An asparagine just past the end of a strand marks this site on PqqD, the pyrroloquinoline quinone biosynthesis peptide chaperone of a Vulcanimicrobiota bacterium. A 69-residue minibinder pairs with that strand and lays a helix beside it.

Target: MTAPSRPQLGKGVKLRHDRDGGVMLLVPEGALVLNPPAAMALGLVDGKRTLSEIVDAVVERFDVAPDRAADDIGTLLDRLAERGFILPAANEAS

Starting binder: SEEREKKLEEMAEKARKIMKKAAEKLGGKFYFIGVIRIRPDEKGEAHLSPEFFVDSPEYKKIVEELIKQ

Modelled complex:
């Protein structure tokens, strides 16, 4: 998932915003509690944005080196894709 | 149910505090991607499981110790 594919959330996967401003990713097997940059990155996963577009947005918000952000977000999305929680956009999968 | 939702929120708050405390122990450097999973055990009770601690074995170790407390 490090190429310019446009990731989207898998079936049964959604973001939940708690009252204290915290964010979780709800998955069939439980919940993933996200730190702020992970929460922002996954909030931008919409089947339309590329990885590069997601990284650029996070870099604008957080004081993080672009190369570090690209590596970390790419790894996060790869790990989630291995579990089926992130999918490529439907028209790119066929 | 309302009880399950309240428990989920309590566990999430605990996990966020753990990630914040781990970052403080590393001198306040922000660990970019930290994820703690809430999952049921064999008895159906929620517990925390560290998952995606990128590029920081030290951060992961600190989080794992804090979860045990």
């Amino acid at each position: 998932m490090t190429a310019p594919s446009r990731p989207q959330l898998g079936k049964g996967v959604k973001l939940r915003h708690d009252r204290d401003g915290g964010v979780m990713l709800l998955v069939p097997e439980g919940a993933l509690v996200l730190n702020p940059p992970a929460a922002m990155a996954l909030g931008l996963v919409d089947g339309k944005r590329t990885l590069s577009e997601i990284v650029d947005a996070v870099v604008e918000r957080f004081d993080v080196a672009p190369d570090r952000a690209a590596d970390d977000i790419g790894t996060l999305l790869d790990r989630l894709a291995e579990r089926g929680f992130i999918l490529p956009a439907a028209n790119e999968a066929s | 149910s309302e009880e399950r939702e309240k428990k989920l929120e309590e566990m999430a708050e605990k996990a966020r505090k753990i990630m914040k405390k781990a970052a403080e122990k590393l001198g306040g450097k922000f660990y970019f991607i930290g994820v703690i999973r809430i999952r049921p055990d064999e008895k159906g009770e929620a517990h925390l499981s560290p998952e995606f601690f990128v590029d920081s074995p030290e951060y992961k170790k600190i989080v794992e110790e804090l979860i045990k407390q």

All structures and effects on binding here are computed predictions, not measurements. Each mutant alters the parent sequence, the best binder so far, and its substitutions are kept only where stated.

## Mutant 1

Binder Ile33 contacts target Ala38, Asp72 and Leu76; Ile36 pairs backbones with target Val33. Would Ile33Met/Ile36Phe bind better or worse than the parent sequence?

Result: Worse, by prediction. Phe36 keeps the pairing, but Met33 only grazes target Asn35, suggesting that lost loop packing matters.

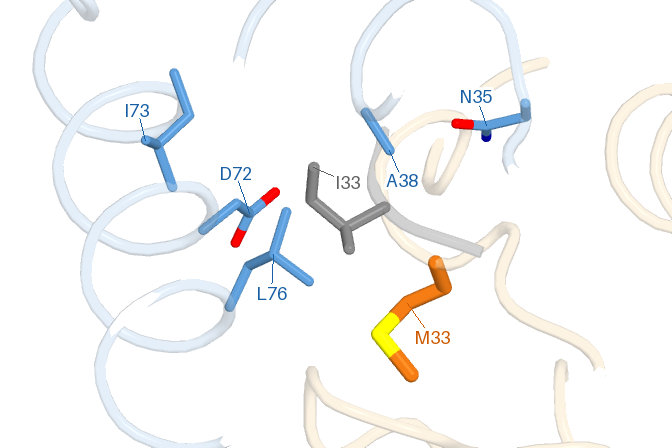
Ile33Met (old side chain gray, new orange), with target Ala38, Asp72 and Leu76 in blue. Dashes in these pictures mark polar contacts in a single prediction; the text follows the consensus of the predictions, so the two can differ.

## Mutant 2

Binder Ile33 and Val54 both touch target Asp72. How does Ile33Pro/Val54Ser fare?

Result: It is predicted to fare better, and becomes the parent sequence. Both positions keep their contacts, so proline may help by stiffening the loop, though serine could contribute.

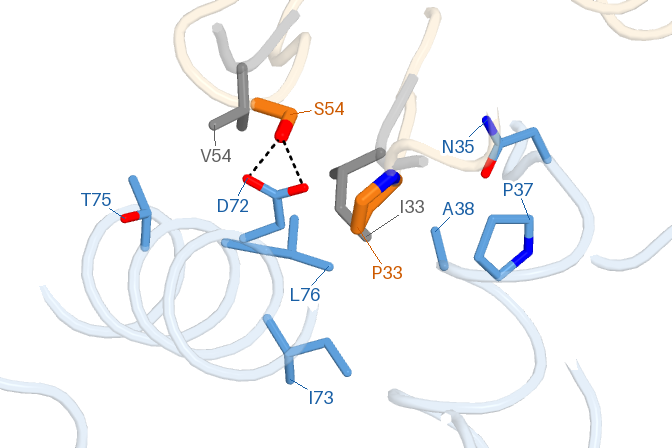
Ile33Pro/Val54Ser beside target Ala38, Asp72 and Leu76.

## Mutant 3

Binder Phe32 rests against target Arg68 and Asp72, and Phe52 against target Thr75, Leu76 and Arg79. How does Phe32Tyr/Phe52Leu affect the binder?

Result: It probably underperforms the parent sequence. Tyr32 hydrogen-bonds to target Arg68, perhaps too little compensation for Leu52 merely brushing target Arg79.

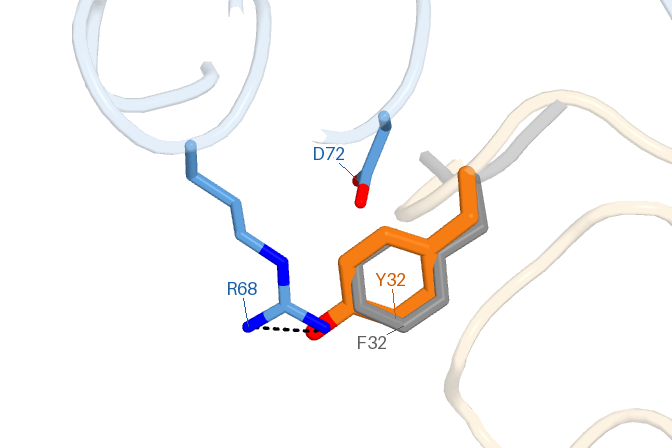
Phe32Tyr with target Arg68 and Asp72.

## Mutant 4

Binder Tyr31 grazes target Pro37, and the Gly34 backbone hydrogen-bonds to target Asn35. Does Tyr31Glu/Gly34Ser tend to improve or spoil binding?

Result: It improves predicted binding, and both substitutions are kept. Glu31 contacts target Phe62 and bonds to the Asp63 backbone, Ser34 adds packing against target Asn35, and binder Phe53 meets target Thr75 and Leu76. Any of these may help.

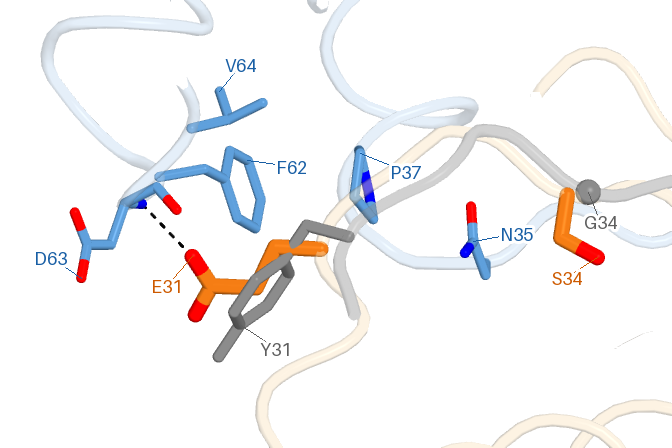
Tyr31Glu/Gly34Ser near target Asn35, Phe62 and Asp63.

## Mutant 5

Binder Pro33 touches target Ala38 and Asp72; the Phe52 backbone bonds to target Arg79. Would Pro33Tyr/Phe52Met bind better or worse?

Result: Worse, as modelled, although both new side chains reach target Leu76. The added packing leaves this unexplained; proline's rigidity may be missed.

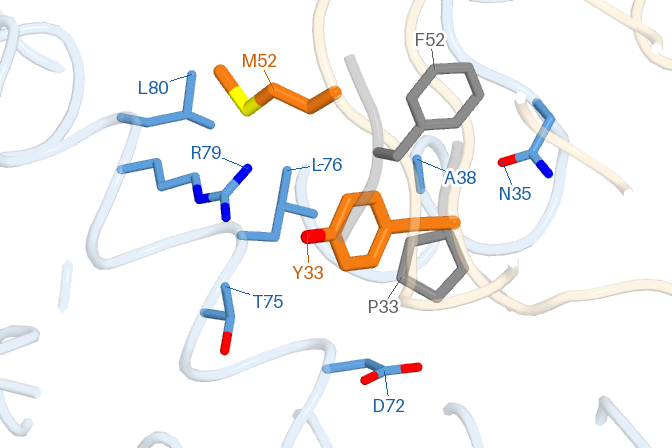
Pro33Tyr/Phe52Met with target Ala38, Asp72, Leu76 and Arg79.

## Mutant 6

Binder Arg16 forms salt bridges with target Asp18 and Asp20, while Pro33 and Ile36 meet target Asp72 and Val33, respectively. How does Arg16Met/Pro33Asp/Ile36Leu fare?

Result: It is predicted to fare far worse. No reliable bound arrangement emerges, so repulsion between Asp33 and target Asp72 is only a guess.

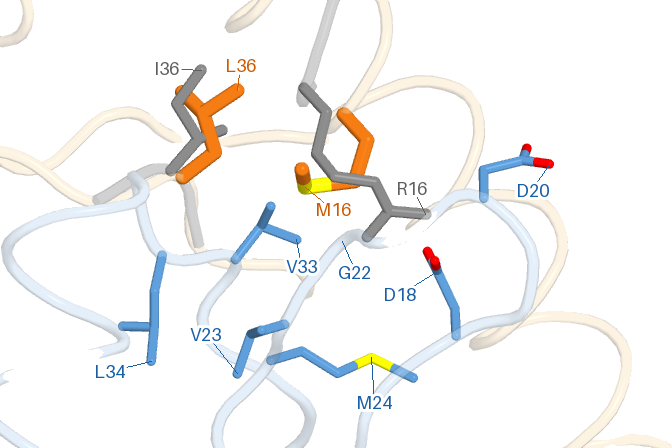
Arg16Met/Ile36Leu with target Asp18, Asp20 and Val33.

## Mutant 7

Binder Glu31 contacts target Phe62 and Asp63, Phe32 contacts target Val64 and Arg68, and Pro50 has no lasting partner. What does Glu31Ile/Phe32Pro/Pro50Thr do?

Result: It probably matches the parent sequence. Ile31 loses the glutamate's contacts, but new loop packing, including Pro32 against target Asp72, may compensate.

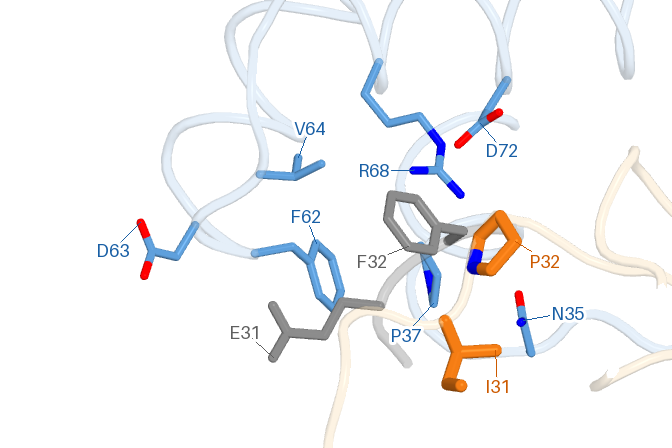
Glu31Ile/Phe32Pro near target Phe62, Asp63, Arg68 and Asp72.

## Mutant 8

Binder Arg37 lies on target Leu32, near the like-charged target Arg83; Phe52 bonds to target Arg79. Does Arg37Glu/Phe52Arg improve or spoil binding?

Result: Neither, by prediction. Glu37 gains a salt bridge to target Arg83 as binder Glu51 loses its own, plausibly an even trade. Arg52 retains the backbone bond.

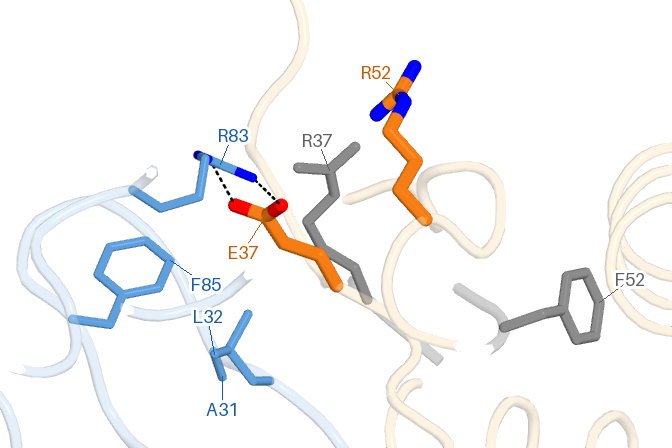
Arg37Glu/Phe52Arg with target Leu32 and Arg83.

## Mutant 9

Binder Glu5 pairs with target Arg16, and the binder's own Arg16 with target Asp18 and Asp20. Would Glu5Lys/Arg16Pro bind better or worse?

Result: Predicted binding is worse. These salt bridges vanish; lysine may also be repelled by the target arginine, and proline may distort the helix.

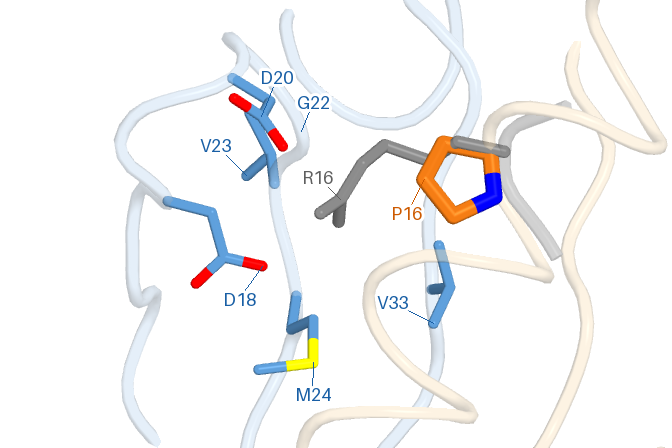
Arg16Pro opposite target Asp18, Asp20 and Val33.

## Mutant 10

Binder Ala15 touches target Val33, as does Arg16 alongside its salt bridges. How does Ala15Ser/Arg16Ile fare?

Result: It is expected to fare worse. Ile16 loses the bridges, while Ser15 keeps its contact but sets a polar group against valine. Either could be costly.

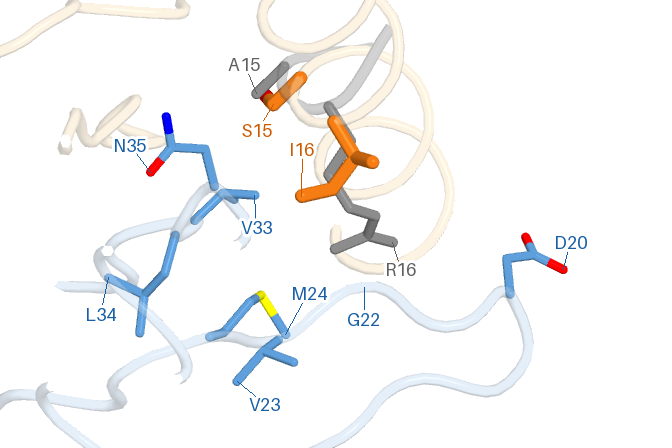
Ala15Ser/Arg16Ile near target Asp20 and Val33.

## Mutant 11

Binder Ile36 pairs with target Val33, and Arg37 covers target Leu32. How does Ile36Tyr/Arg37Tyr affect the binder?

Result: It probably underperforms by a wide margin. Tyr37 gains packing and a hydrogen bond to target Glu29, and Tyr36 stays paired. Contacts fade elsewhere, possibly because a ring at 36 shifts the binder.

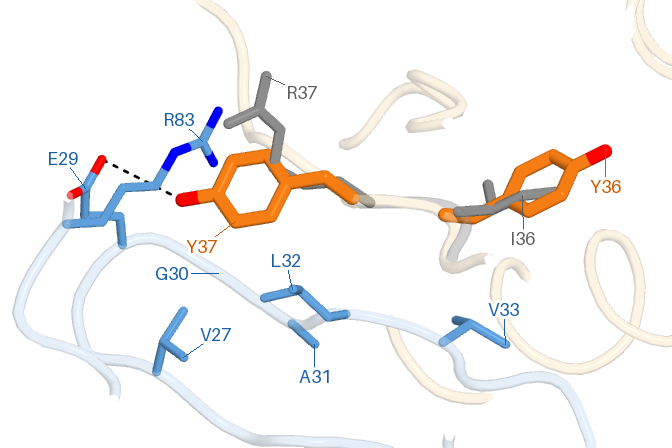
Ile36Tyr/Arg37Tyr along target Glu29, Leu32 and Val33.

## Mutant 12

Binder Arg16 bridges target Asp18 and Asp20; Val35 touches target Leu32 and Leu34. Does Arg16Ser/Val35Ile help or harm binding?

Result: Predictions suggest neither. Ser16 loses the bridges, while Ile35 also reaches target Leu76. Either the bridges are dispensable or the extra packing offsets their loss.

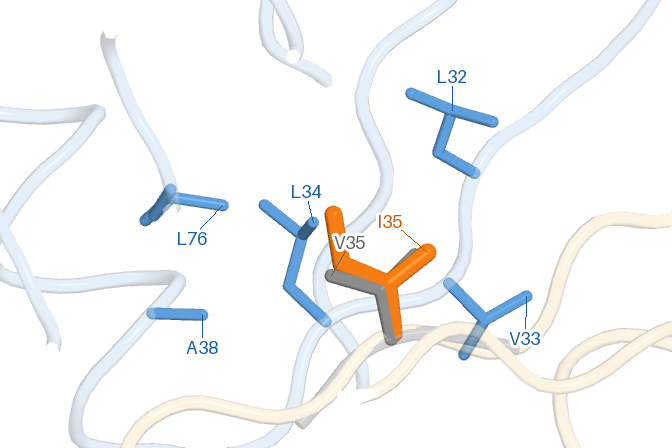
Val35Ile among target Leu32, Leu34 and Leu76.

## Mutant 13

Binder Met19 lies along target Val33, Leu34 and Asn35, Arg37 sits on target Leu32 near Arg83, and Pro40 lacks a consistent contact. Would Met19Gln/Arg37Phe/Pro40Phe bind better or worse?

Result: Better, as modelled, and all three enter the parent sequence. Gln19 hydrogen-bonds to the target's Val33 backbone, and Phe37 covers target Ala31 and Leu32 without charge repulsion. Phe40, which has the backbone NH that proline lacks, pairs with target Glu29. Their separate contributions are unknown.

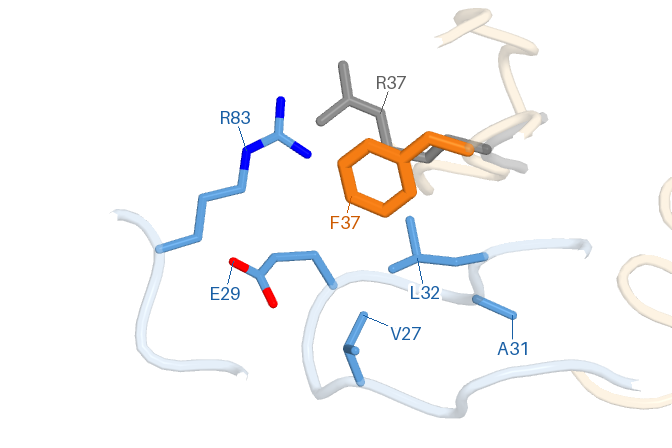
Arg37Phe with target Ala31, Leu32 and Arg83.

## Mutant 14

Binder Ala15 contacts target Val33, and the Asp55 backbone bonds to target Arg68. How does Ala15Leu/Asp55Ser fare?

Result: It fares far worse in prediction. Ser55 loses that bond, and binder Gln19 loses its bond to target Val33. Leu15 still touches the valine, but its bulk may push the helix away.

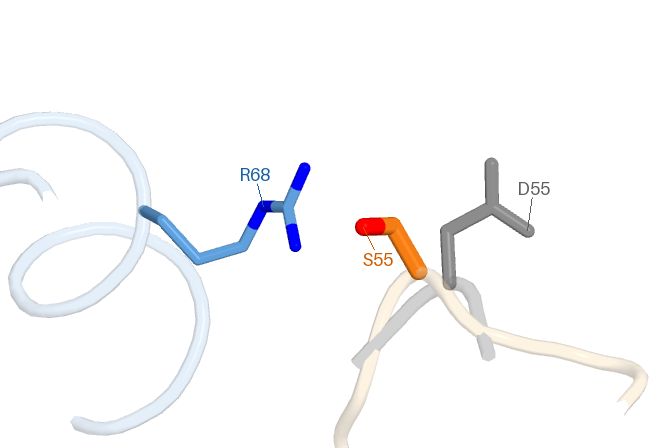
Asp55Ser beside target Arg68.

## Mutant 15

Binder Arg39 skims target Glu29, and His47 has no regular target partner. What does Arg39His/His47Val do?

Result: It probably matches the parent sequence. Both positions remain peripheral, which may explain the tolerance, although binder Phe40 loses its backbone pairing.

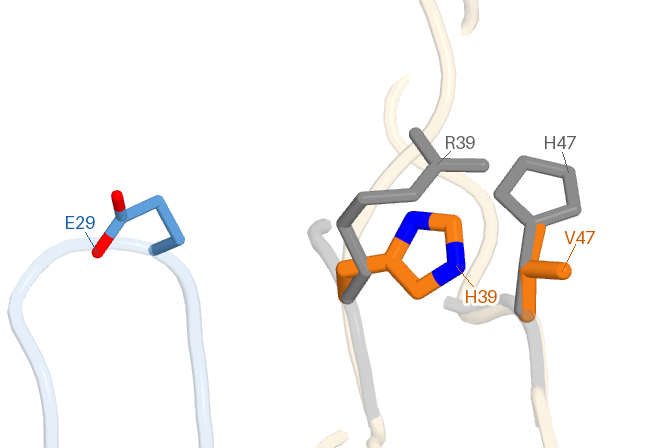
Arg39His/His47Val with target Glu29.

## Mutant 16

Binder Glu31 bonds to the target's Asp63 backbone, and Ile36 pairs with target Val33. Does Glu31Ile/Ile36Phe improve or spoil binding?

Result: It tends to spoil predicted binding. Ile31 moves to target Pro37, and Phe36 stays paired. Since Mutant 7 tolerates Ile31, the ring is the likelier cause, though the backgrounds differ.

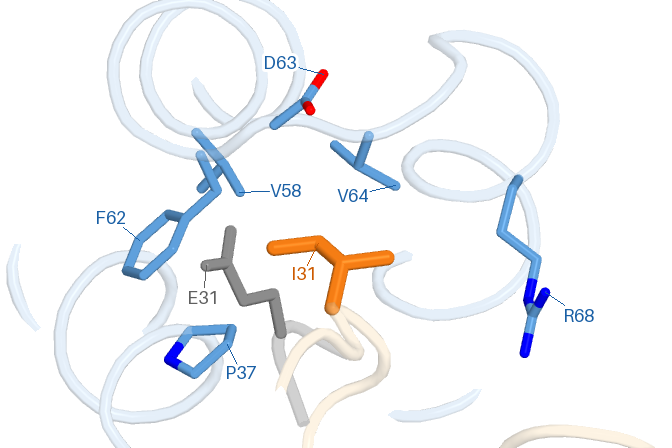
Glu31Ile near target Pro37, Phe62 and Asp63.

## Mutant 17

Binder Glu5 forms a salt bridge with target Arg16, which Glu9 grazes; Ile38 contacts target Val33. Would Glu5Lys/Glu9Arg/Ile38Leu bind better or worse?

Result: Worse, by computation. Lys5 and Arg9 find no stable partner, plausibly through charge repulsion. Leu38 keeps its backbone bond to target Ala31 but loses the valine contact.

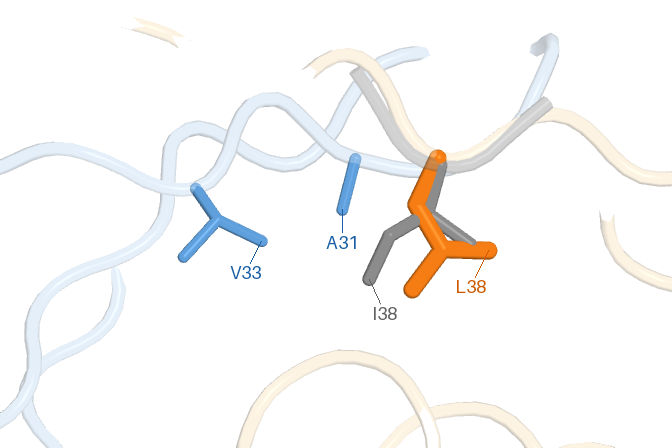
Ile38Leu beside target Ala31 and Val33.

## Mutant 18

Binder Ser34 nestles against target Asn35, while Phe53 spans target Asp72, Thr75, Leu76 and Arg79. How does Ser34Gly/Phe53Ala fare?

Result: It is predicted to fare far worse. Both positions make backbone bonds but lose their packing. Removing the ring from the target helix probably matters, though glycine may also loosen the loop.

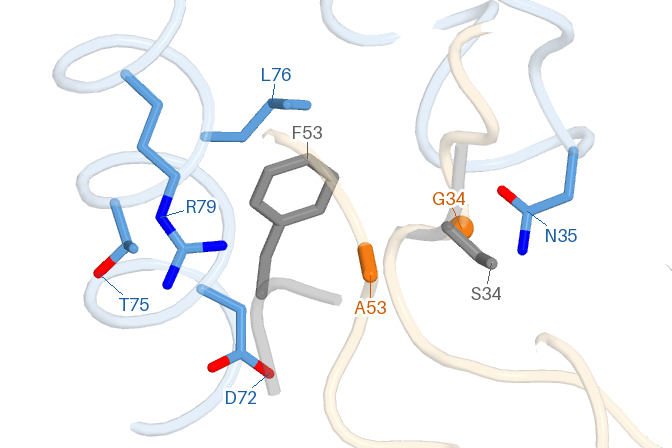
Ser34Gly/Phe53Ala with target Asn35, Thr75, Leu76 and Arg79.

## What the target wants

Mutant 13 is the best design, with far better predicted binding than the start and a confidently modelled interface. It carries Met19Gln/Tyr31Glu/Ile33Pro/Gly34Ser/Arg37Phe/Pro40Phe/Val54Ser.

Final binder: SEEREKKLEEMAEKARKIQKKAAEKLGGKFEFPSVIFIRFDEKGEAHLSPEFFSDSPEYKKIVEELIKQ

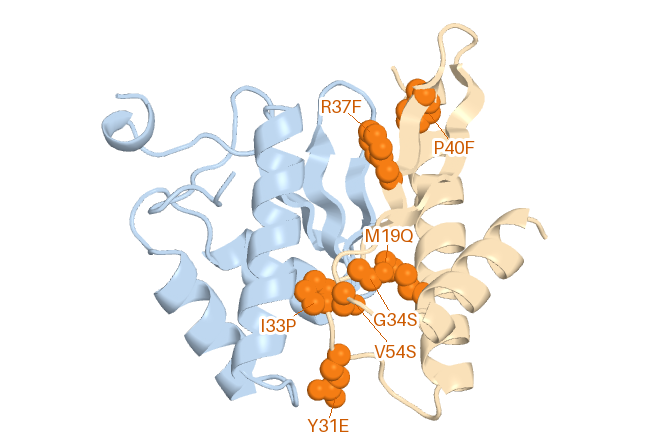
The final complex, target pale blue and binder pale orange, with side chains that differ from the start as orange spheres.

The predictions favor backbone pairing from binder positions 34, 36, 38 and 40 to target Asn35, Val33, Ala31 and Glu29. Around this spine they favor Glu31, Pro33 and Ser34 in the binder loop, branched isoleucines at 36 and 38, and phenylalanines at 37, 40 and 53, the last covering the target helix. On the binder helix, they favor an acid at 5 facing target Arg16, a small alanine at 15 and a hydrogen-bonding glutamine at 19. Binder Arg16 complements the target's aspartates, although serine is tolerated there alongside Ile35.

The predictions argue against rings at binder position 36, positive charge at 5, proline at 16, replacing Ala15, Pro33 or Asp55, and trimming Phe53. Because every mutant combines substitutions, each single-position preference remains an inference.